# Editing a minibinder against an archaeal dUTPase

The target is deoxyuridine 5'-triphosphate nucleotidohydrolase (dUTPase) from Archaea.

Target sequence: MHMFLPGSEVATALDRVTKEQIQPAGVDLTVDAVWELDQAGELDFSNEHRRVPEGRELAFKTPLHLSPGAYVVRYGQKVSVPADCMGLVLPRSSLMRMGATLTSAIWDPGYSGQGRGLLIVMNPHGIILHPNARIGQLTLIRGRATGAYSGTYQHEK

Starting binder sequence: VELLDKVEEFMFENEAEGKKAFANVAARYDSAEEAAEHLRHVSKLILEDEGLTDQVDEAVDRFLENYGGKNGSAEEFAEDMLEAFAAVPVN

This is the structural model for those sequences.
Amino acid sequence: MHMFLPGSEVATALDRVTKEQIQPAGVDLTVDAVWELDQAGELDFSNEHRRVPEGRELAFKTPLHLSPGAYVVRYGQKVSVPADCMGLVLPRSSLMRMGATLTSAIWDPGYSGQGRGLLIVMNPHGIILHPNARIGQLTLIRGRATGAYSGTYQHEK
Amino acid sequence: VELLDKVEEFMFENEAEGKKAFANVAARYDSAEEAAEHLRHVSKLILEDEGLTDQVDEAVDRFLENYGGKNGSAEEFAEDMLEAFAAVPVN
């Protein structure tokens, strides 16, 4: 019995994948969109007052020089998390070595969508990010869930 | 030795895990054809270095010829696909 899936099995959960993305214990995710945040968000207990800012989408046909700050990124793949798995995305080590990190929420069992993450640039000189750069690695962990994802972001693009 | 043995060596830990993965793929596509084409793509990527891409094509083509349309469950899809992989010999 093994807890995490081999990367070859994780690859079946993506709508598209290349050989370079397949790693021993996961699959690399690429970046195809970047937003700057330009408004405050609001979050409460019930989500009654939840307001997630839209952000400003950056032109991303050519490399971006990202100054220090927080950016929402969209991964280039639609991921369909199996009903008996949860997903985690961690930054590629190259990203950490250039003074940036990538964080995300848990990817719930049954989630299907083009997910997003938070890219945080700490390097005072910034980073240069190319369209479709491999920035994070998705791993899937098998287990029991009490239900499937039915939240706001299901089938997001 | 059959293609399924190579799939169990290089792609899934065992047949039970392969069945789960194939069923998950089947559940996410509108048709068995779309699901089968996705599995063809991923299987060829994994087995490319073993020289088995033609055998993957043969197995998926056999599945599509025998499936006869979309009326089965995701579980039935997975069983039929595994059977197709088991039917293709490798050298």
């Amino acid at each position: 019995m093994h807890m995490f899936l081999p990367g070859s099995e994780v690859a079946t959960a993506l709508d598209r994948v290349t050989k370079e993305q397949i790693q021993p214990a996961g699959v690399d995710l690429t970046v195809d969109a970047v937003w700057e945040l330009d408004q405050a968000g609001e979050l409460d207990f019930s989500n009654e007052h939840r307001r997630v800012p839209e952000g400003r989408e950056l032109a991303f046909k050519t490399p971006l020089h990202l100054s220090p700050g927080a950016y929402v990124v969209r991964y280039g793949q639609k991921v369909s998390v199996p009903a008996d798995c949860m997903g985690l995305v961690l930054p590629r080590s190259s990203l950490m070595r250039m003074g940036a990190t990538l964080t995300s929420a848990i990817w719930d069992p049954g989630y299907s969508g083009q997910g997003r993450g938070l890219l945080i640039v700490m390097n005072p000189h910034g980073i240069i990010l190319h369209p479709n750069a491999r920035i994070g690695q998705l791993t899937l962990i098998r287990g029991r869930a009490t239900g499937a994802y039915s939240g706001t972001y299901q089938h997001e693009k | 030795v059959e293609l399924l043995d190579k799939v169990e060596e290089f792609m899934f830990e065992n047949e039970a895990e392969g069945k789960k993965a194939f069923a998950n793929v089947a559940a996410r596509y509108d048709s068995a054809e779309e699901a089968a084409e996705h599995l063809r793509h991923v299987s060829k990527l994994i087995l490319e270095d073993e020289g088995l891409t033609d055998q993957v094509d043969e197995a998926v083509d056999r599945f599509l010829e025998n499936y006869g349309g979309k009326n089965g469950s995701a579980e039935e899809f997975a069983e039929d696909m595994l059977e197709a992989f088991a039917a293709v010999p490798v050298n």

Every structure described here, and every gain, loss or lack of change in affinity, is a computational estimate rather than a measurement.

## Met11 to Gly, Asn24 to Arg and Ile46 to Val

The starting design is the first template, the best design so far against which a variant is compared. Its Met11 (helix 1) forms a backbone hydrogen bond to target Ser8, its Asn24 (helix 2) rests against target Pro82, and its Ile46 (helix 3) touches target Ser8. They become Gly, Arg and Val, respectively.

Predicted affinity decreases, and the template stays. No reliable bound structure emerges, and the loss cannot be assigned to any one edit.

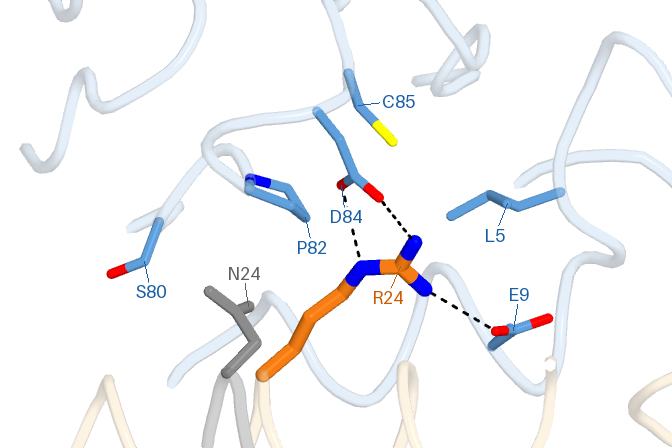
Binder Asn24 to Arg, with the old side chain in gray, the new one in orange, and target residues including Ser80, Pro82 and Asp84 in blue. In every panel, a dashed line is a polar contact in that particular model; some don't hold up in repeat predictions, and the text doesn't count them.

## Val42 to Gln and Ile46 to Leu

In binder helix 3, Val42 contacts target Ala11 and Ile46 contacts target Ser8. This variant changes them to Gln and Leu.

It is expected to be a weaker binder and is dropped. Its placement on the target is uncertain. A polar amide may suit the alanine methyl group poorly, or leucine's different branching may spoil the fit.

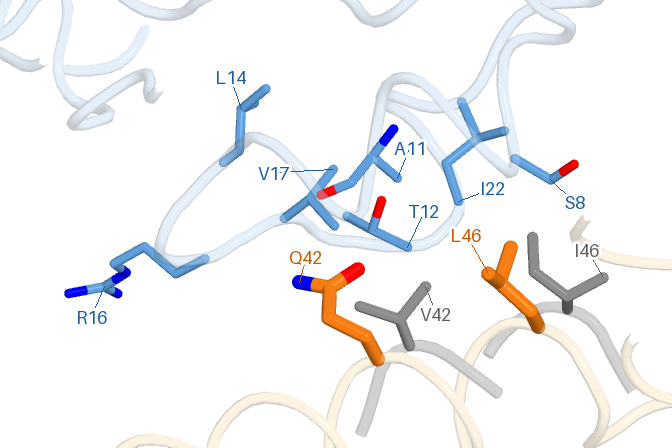
Binder Val42 to Gln and Ile46 to Leu, near target Ser8, Ala11, Thr12 and Ile22.

## Met11 to His

Binder Met11, whose backbone bonds to target Ser8, is changed on its own to histidine.

Predicted affinity decreases, so methionine stays. The model gives no dependable contacts. Since histidine has the same backbone atoms, the side chain probably matters, perhaps because flexible, nonpolar methionine helps seat this part of helix 1.

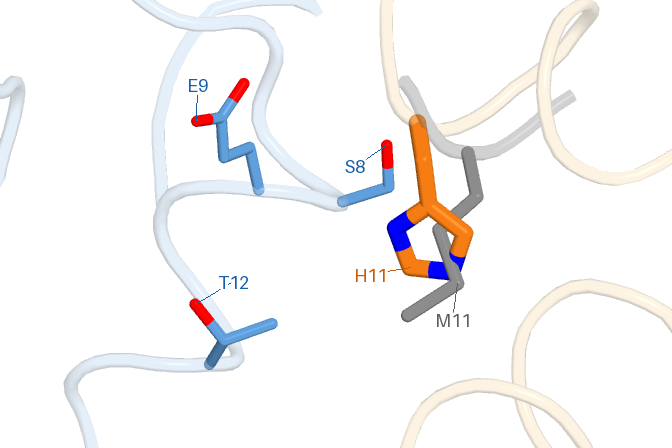
Binder Met11 to His, beside target Ser8, Glu9 and Thr12.

## Glu17 to Tyr

Glu17, in binder helix 2, forms a salt bridge with target Arg142 but also lies near the negative charge of target Glu9. Tyrosine replaces it with a neutral ring.

Predicted affinity is essentially unchanged, and the edit is not kept. Tyr17 lies against target Arg142, binder Met11 gains a backbone-to-backbone hydrogen bond with target Glu9, and binder Leu45 reaches target Ile22. These contacts and the relief of repulsion may roughly offset the lost salt bridge.

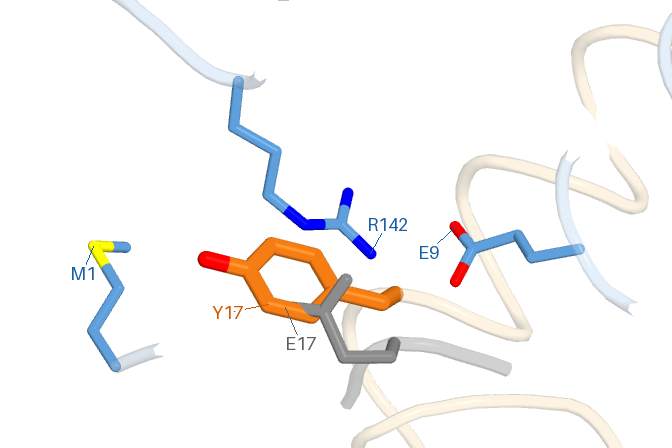
Binder Glu17 to Tyr, with target Met1, Glu9 and Arg142.

## Asn24 to His

Binder Asn24, which rests against target Pro82, becomes histidine.

Predicted affinity increases, and this variant becomes the template. His24 keeps the proline contact, touches target Ser80 and hydrogen-bonds to its backbone. Elsewhere, binder Leu45 gains contact with target Ile22. Imidazole probably suits this site because it combines a flat packing surface with nitrogens capable of hydrogen bonding.

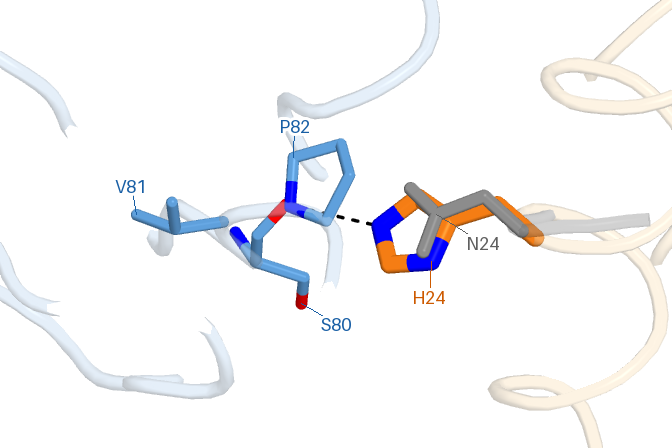
Binder Asn24 to His, beside target Ser80, Val81 and Pro82.

## Glu17 to Asp and Ile46 to Val

Each edit shortens a binder side chain by one carbon. In the template, Glu17 pairs with target Arg142 near target Glu9, while Ile46 touches target Ser8 and Ile22.

The variant is expected to be a stronger binder, and both edits are carried forward. Asp17 remains near Glu9 but lacks the salt bridge in this model, and Val46 touches only Ser8. Binder Leu45 adds a contact with target Lys19. Shorter side chains may let the helices settle differently, but the contacts do not clearly explain the gain, and neither edit can be credited alone.

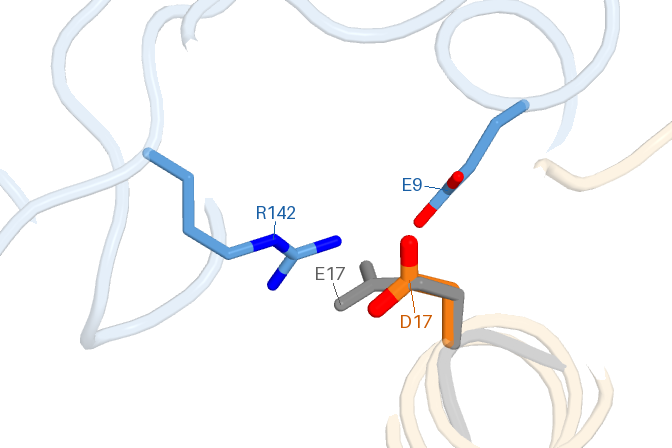
Binder Glu17 to Asp, with target Glu9 and Arg142.

## His24 to Phe

Binder His24 bonds to the backbone of target Ser80 and lies against Ser80 and Pro82. Phenylalanine substitutes a larger ring with no nitrogens.

Predicted affinity decreases sharply, and histidine is retained. Phe24 touches target Ser80, Val81 and Pro82, but the hydrogen bond is gone. Binder Glu13, Ala21 and Val25 also lose their respective contacts with target His2, Glu9 and Thr12. The ring seems both to sacrifice a polar anchor and to displace other parts of the interface.

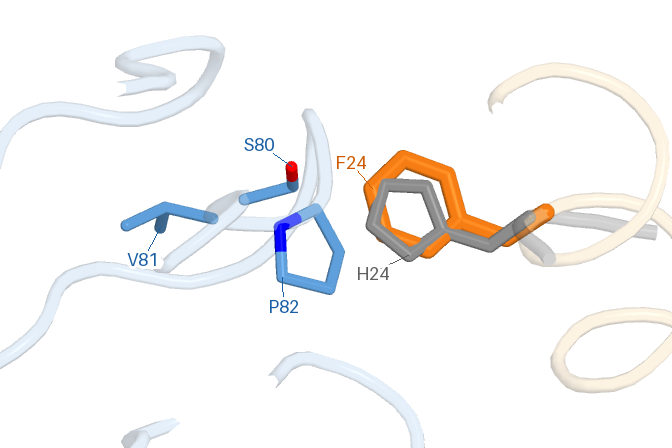
Binder His24 to Phe, beside target Ser80, Val81 and Pro82.

## Met11 to Gly

In the current template, binder Met11 both packs against target Ser8 and forms a backbone hydrogen bond to it. Glycine removes the side chain.

The result is expected to be a much weaker binder and is discarded. No trustworthy arrangement of the complex is found. Lost packing and glycine's tendency to loosen helices are both plausible causes. Together with the histidine variant, this suggests that methionine supplies more than a backbone.

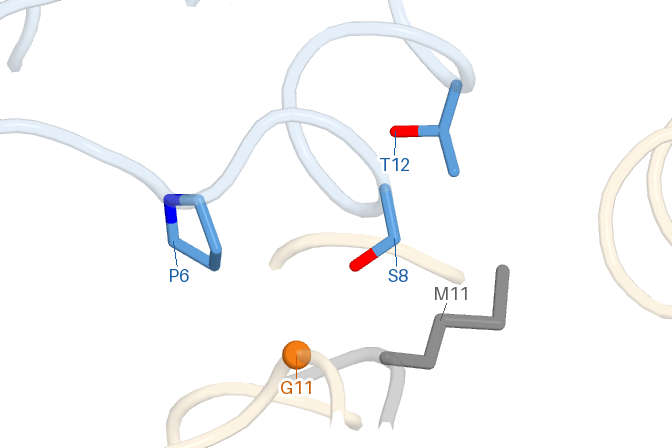
Binder Met11 to Gly, near target Pro6, Ser8 and Thr12.

## His24 to Asn and Val42 to Ala

Binder His24, which engages target Ser80 and Pro82, returns to asparagine. Binder Val42, now touching target Ala11 and Thr12, shrinks to alanine.

A large decrease in predicted affinity follows, leaving the template as it is. The new contacts cannot be modelled reliably. Undoing the favorable histidine edit probably contributes, and alanine may leave a gap, but this variant does not separate the effects.

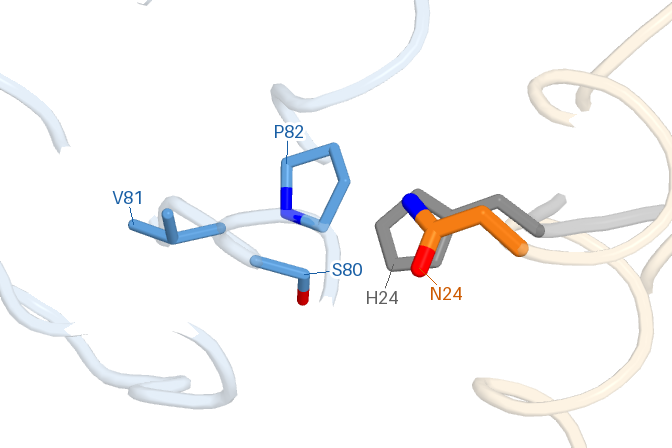
Binder His24 to Asn, beside target Ser80, Val81 and Pro82.

## Leu45 to Arg

Leu45, in binder helix 3, nestles among target Val17, Thr18, Lys19 and Ile22. Arginine puts a long, positively charged side chain there.

Predicted affinity decreases, so leucine stays. Arg45 hydrogen-bonds to the backbone of Val17 but packs against that residue alone. Binder Ala21 and Val25 lose their target contacts, and binder His38 trades its hydrogen bond to target Thr12 for simple packing. The new bond apparently cannot replace leucine's broad nonpolar fit, and target Lys19 may repel the added charge.

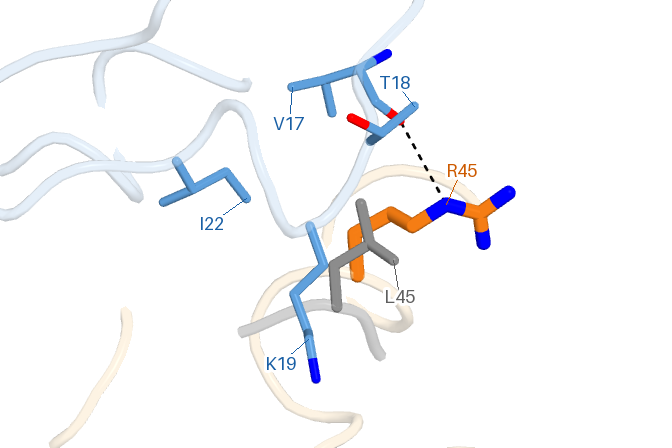
Binder Leu45 to Arg, among target Val17, Thr18, Lys19 and Ile22.

## Val25 to Ile

Val25, in binder helix 2, sits against target Thr12. Isoleucine extends it by one carbon.

This variant is expected to be a weaker binder and is set aside. Ile25 still touches Thr12, but binder Ala21 parts from target Glu9, and binder Leu45 from target Lys19. The extra bulk finds no new partner and may instead nudge the surfaces apart.

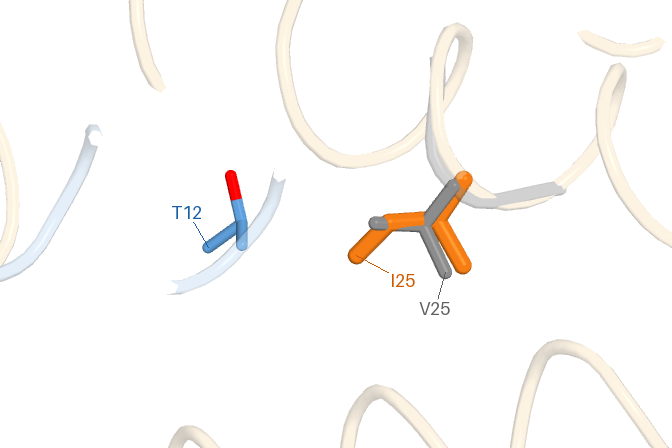
Binder Val25 to Ile, next to target Thr12.

## His38 to Arg

His38, in binder helix 3, hydrogen-bonds to the backbones of target Thr12 and Leu14 and touches target Asp15. It becomes arginine.

Predicted affinity decreases, and the edit is not adopted. Arg38 keeps only the bond to Leu14 and forms no salt bridge with Asp15. Binder Val42 loses contact with target Thr12, and binder Leu45 with target Lys19. The long, charged side chain may be hard to accommodate against this stretch of backbone.

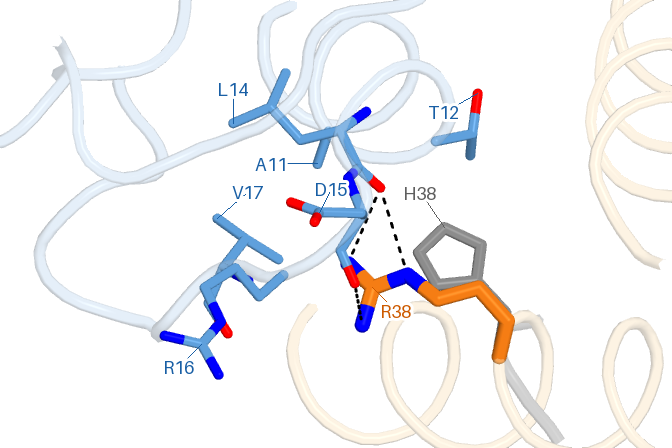
Binder His38 to Arg, near target Thr12, Leu14, Asp15 and Arg16.

## Glu13 to Ser

Glu13, in the loop after binder helix 1, touches target His2. Serine makes this position smaller and neutral.

Predicted affinity increases, and Ser13 enters the template. It touches the same histidine, so the contacts offer no direct explanation. One possibility is that a neutral group is easier than a carboxylate to withdraw partly from water on binding.

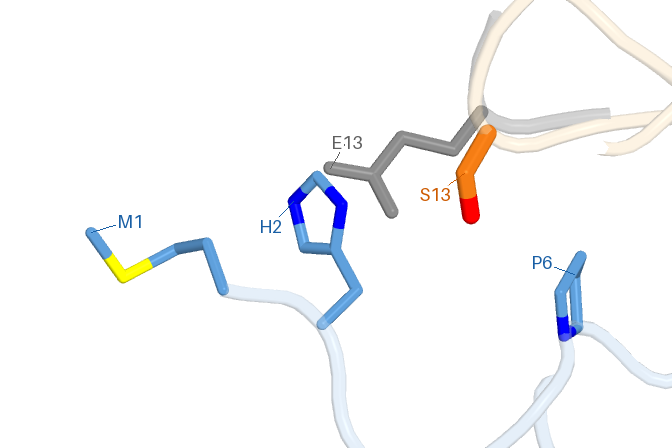
Binder Glu13 to Ser, with target Met1, His2 and Pro6.

## Leu45 to Gly

Binder Leu45, still in contact with target Val17, Thr18, Lys19 and Ile22, is replaced by glycine.

The variant is expected to be a far weaker binder, and the template keeps leucine. The model cannot place it on the target with confidence. As with arginine, the likely cost is the loss of nonpolar packing, and glycine may also destabilize helix 3.

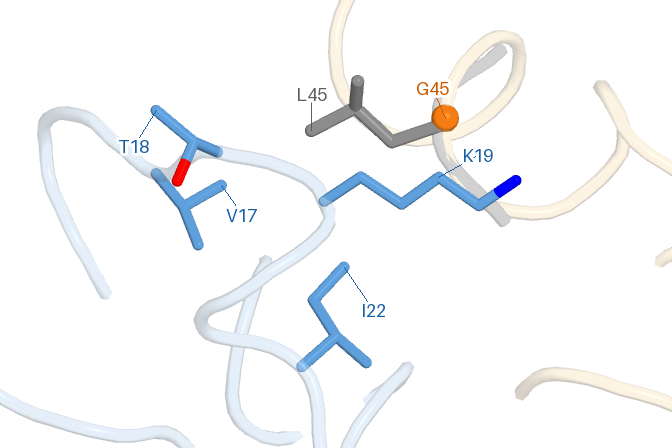
Binder Leu45 to Gly, overlaid on the template's pose, with target Val17, Thr18, Lys19 and Ile22.

## Ser13 to Val, His38 to Leu and Met81 to Leu

Binder Ser13, which touches target His2, becomes valine. Binder His38, bonded to target Thr12 and Leu14 and resting against Asp15, becomes leucine. So does Met81, in binder helix 5, which has no consistent target contact.

Predicted affinity increases, and all three edits join the template. Val13 touches target Pro6 as well as His2. Leu38 only grazes the histidine's former partners, and Leu81 still has no lasting contact. Binder Leu39 takes over from binder Val42 against target Thr12.

Added nonpolar packing may outweigh the lost hydrogen bonds, although no edit is isolated. The bonds made by His38 appear dispensable in this combination.

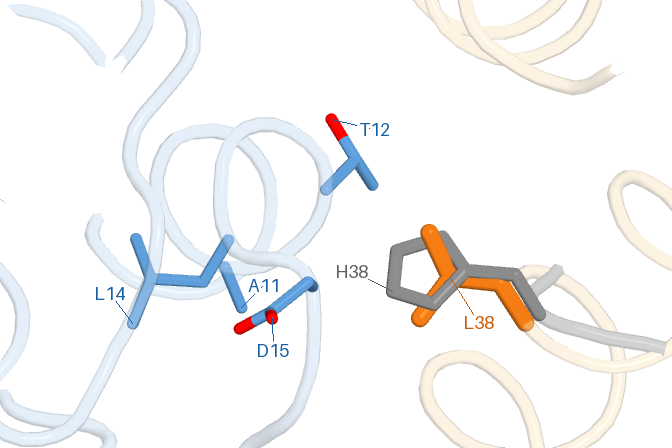
Binder His38 to Leu, near target Ala11, Thr12, Leu14 and Asp15.

## Val13 to Ile

Binder Val13, lying against target His2 and Pro6, is lengthened to isoleucine.

Predicted affinity stays about the same, and valine is retained. Ile13 touches the same residues, which suggests that the site has room for the extra carbon but gains little from it.

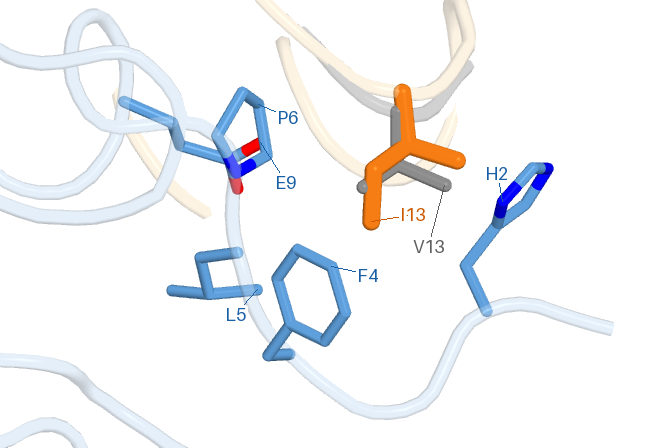
Binder Val13 to Ile, with target residues including His2, Phe4 and Pro6.

## The resulting design and the target's preferences

The best design overall carries Glu13 to Val, Glu17 to Asp, Asn24 to His, His38 to Leu, Ile46 to Val and Met81 to Leu. It is expected to be a much stronger binder than the starting design, and its interface is modelled with confidence.

Final binder sequence: VELLDKVEEFMFVNEADGKKAFAHVAARYDSAEEAAELLRHVSKLVLEDEGLTDQVDEAVDRFLENYGGKNGSAEEFAEDLLEAFAAVPVN

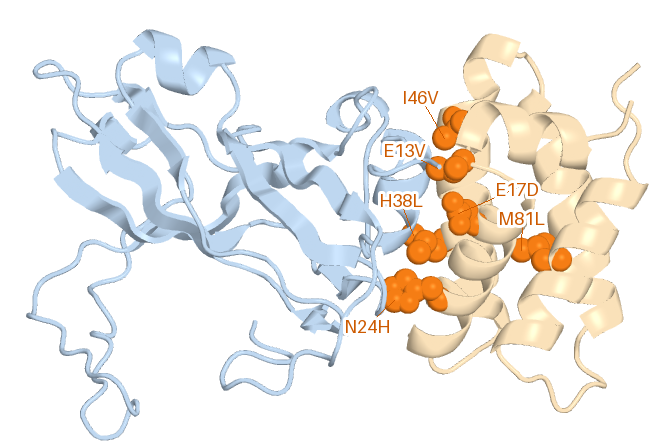
The whole final complex, with the target in pale blue, the binder in pale orange and side chains that differ from the start as orange spheres.

The predictions favor a binder anchored by Met11, His24 and Leu45. Methionine packs against target Ser8 while its backbone bonds to Ser8 and Glu9. Histidine offers a compact polar ring that meets target Pro82 and bonds to the backbone of Ser80. Leucine provides nonpolar cover for target Val17, Thr18, Lys19 and Ile22.

Around these anchors, the models favor a neutral side chain at binder position 13 and retain compact valines at 25, 42 and 46, facing target Thr12, Ala11 and Ser8. Binder position 17 tolerates either an acid or tyrosine, and in the final model Asp17 does form a salt bridge with target Arg142. Other polar contacts are modelled but untested by edits: binder Lys20 pairs with target Asp84, binder Glu48 and Asp49 pair with target Lys19, and binder Arg28 and His41 bond to the target backbone.

In the binder, the predictions argue against glycine at 11 or 45, histidine at 11, phenylalanine at 24, the extra bulk of isoleucine at 25, and arginine at 38 or 45.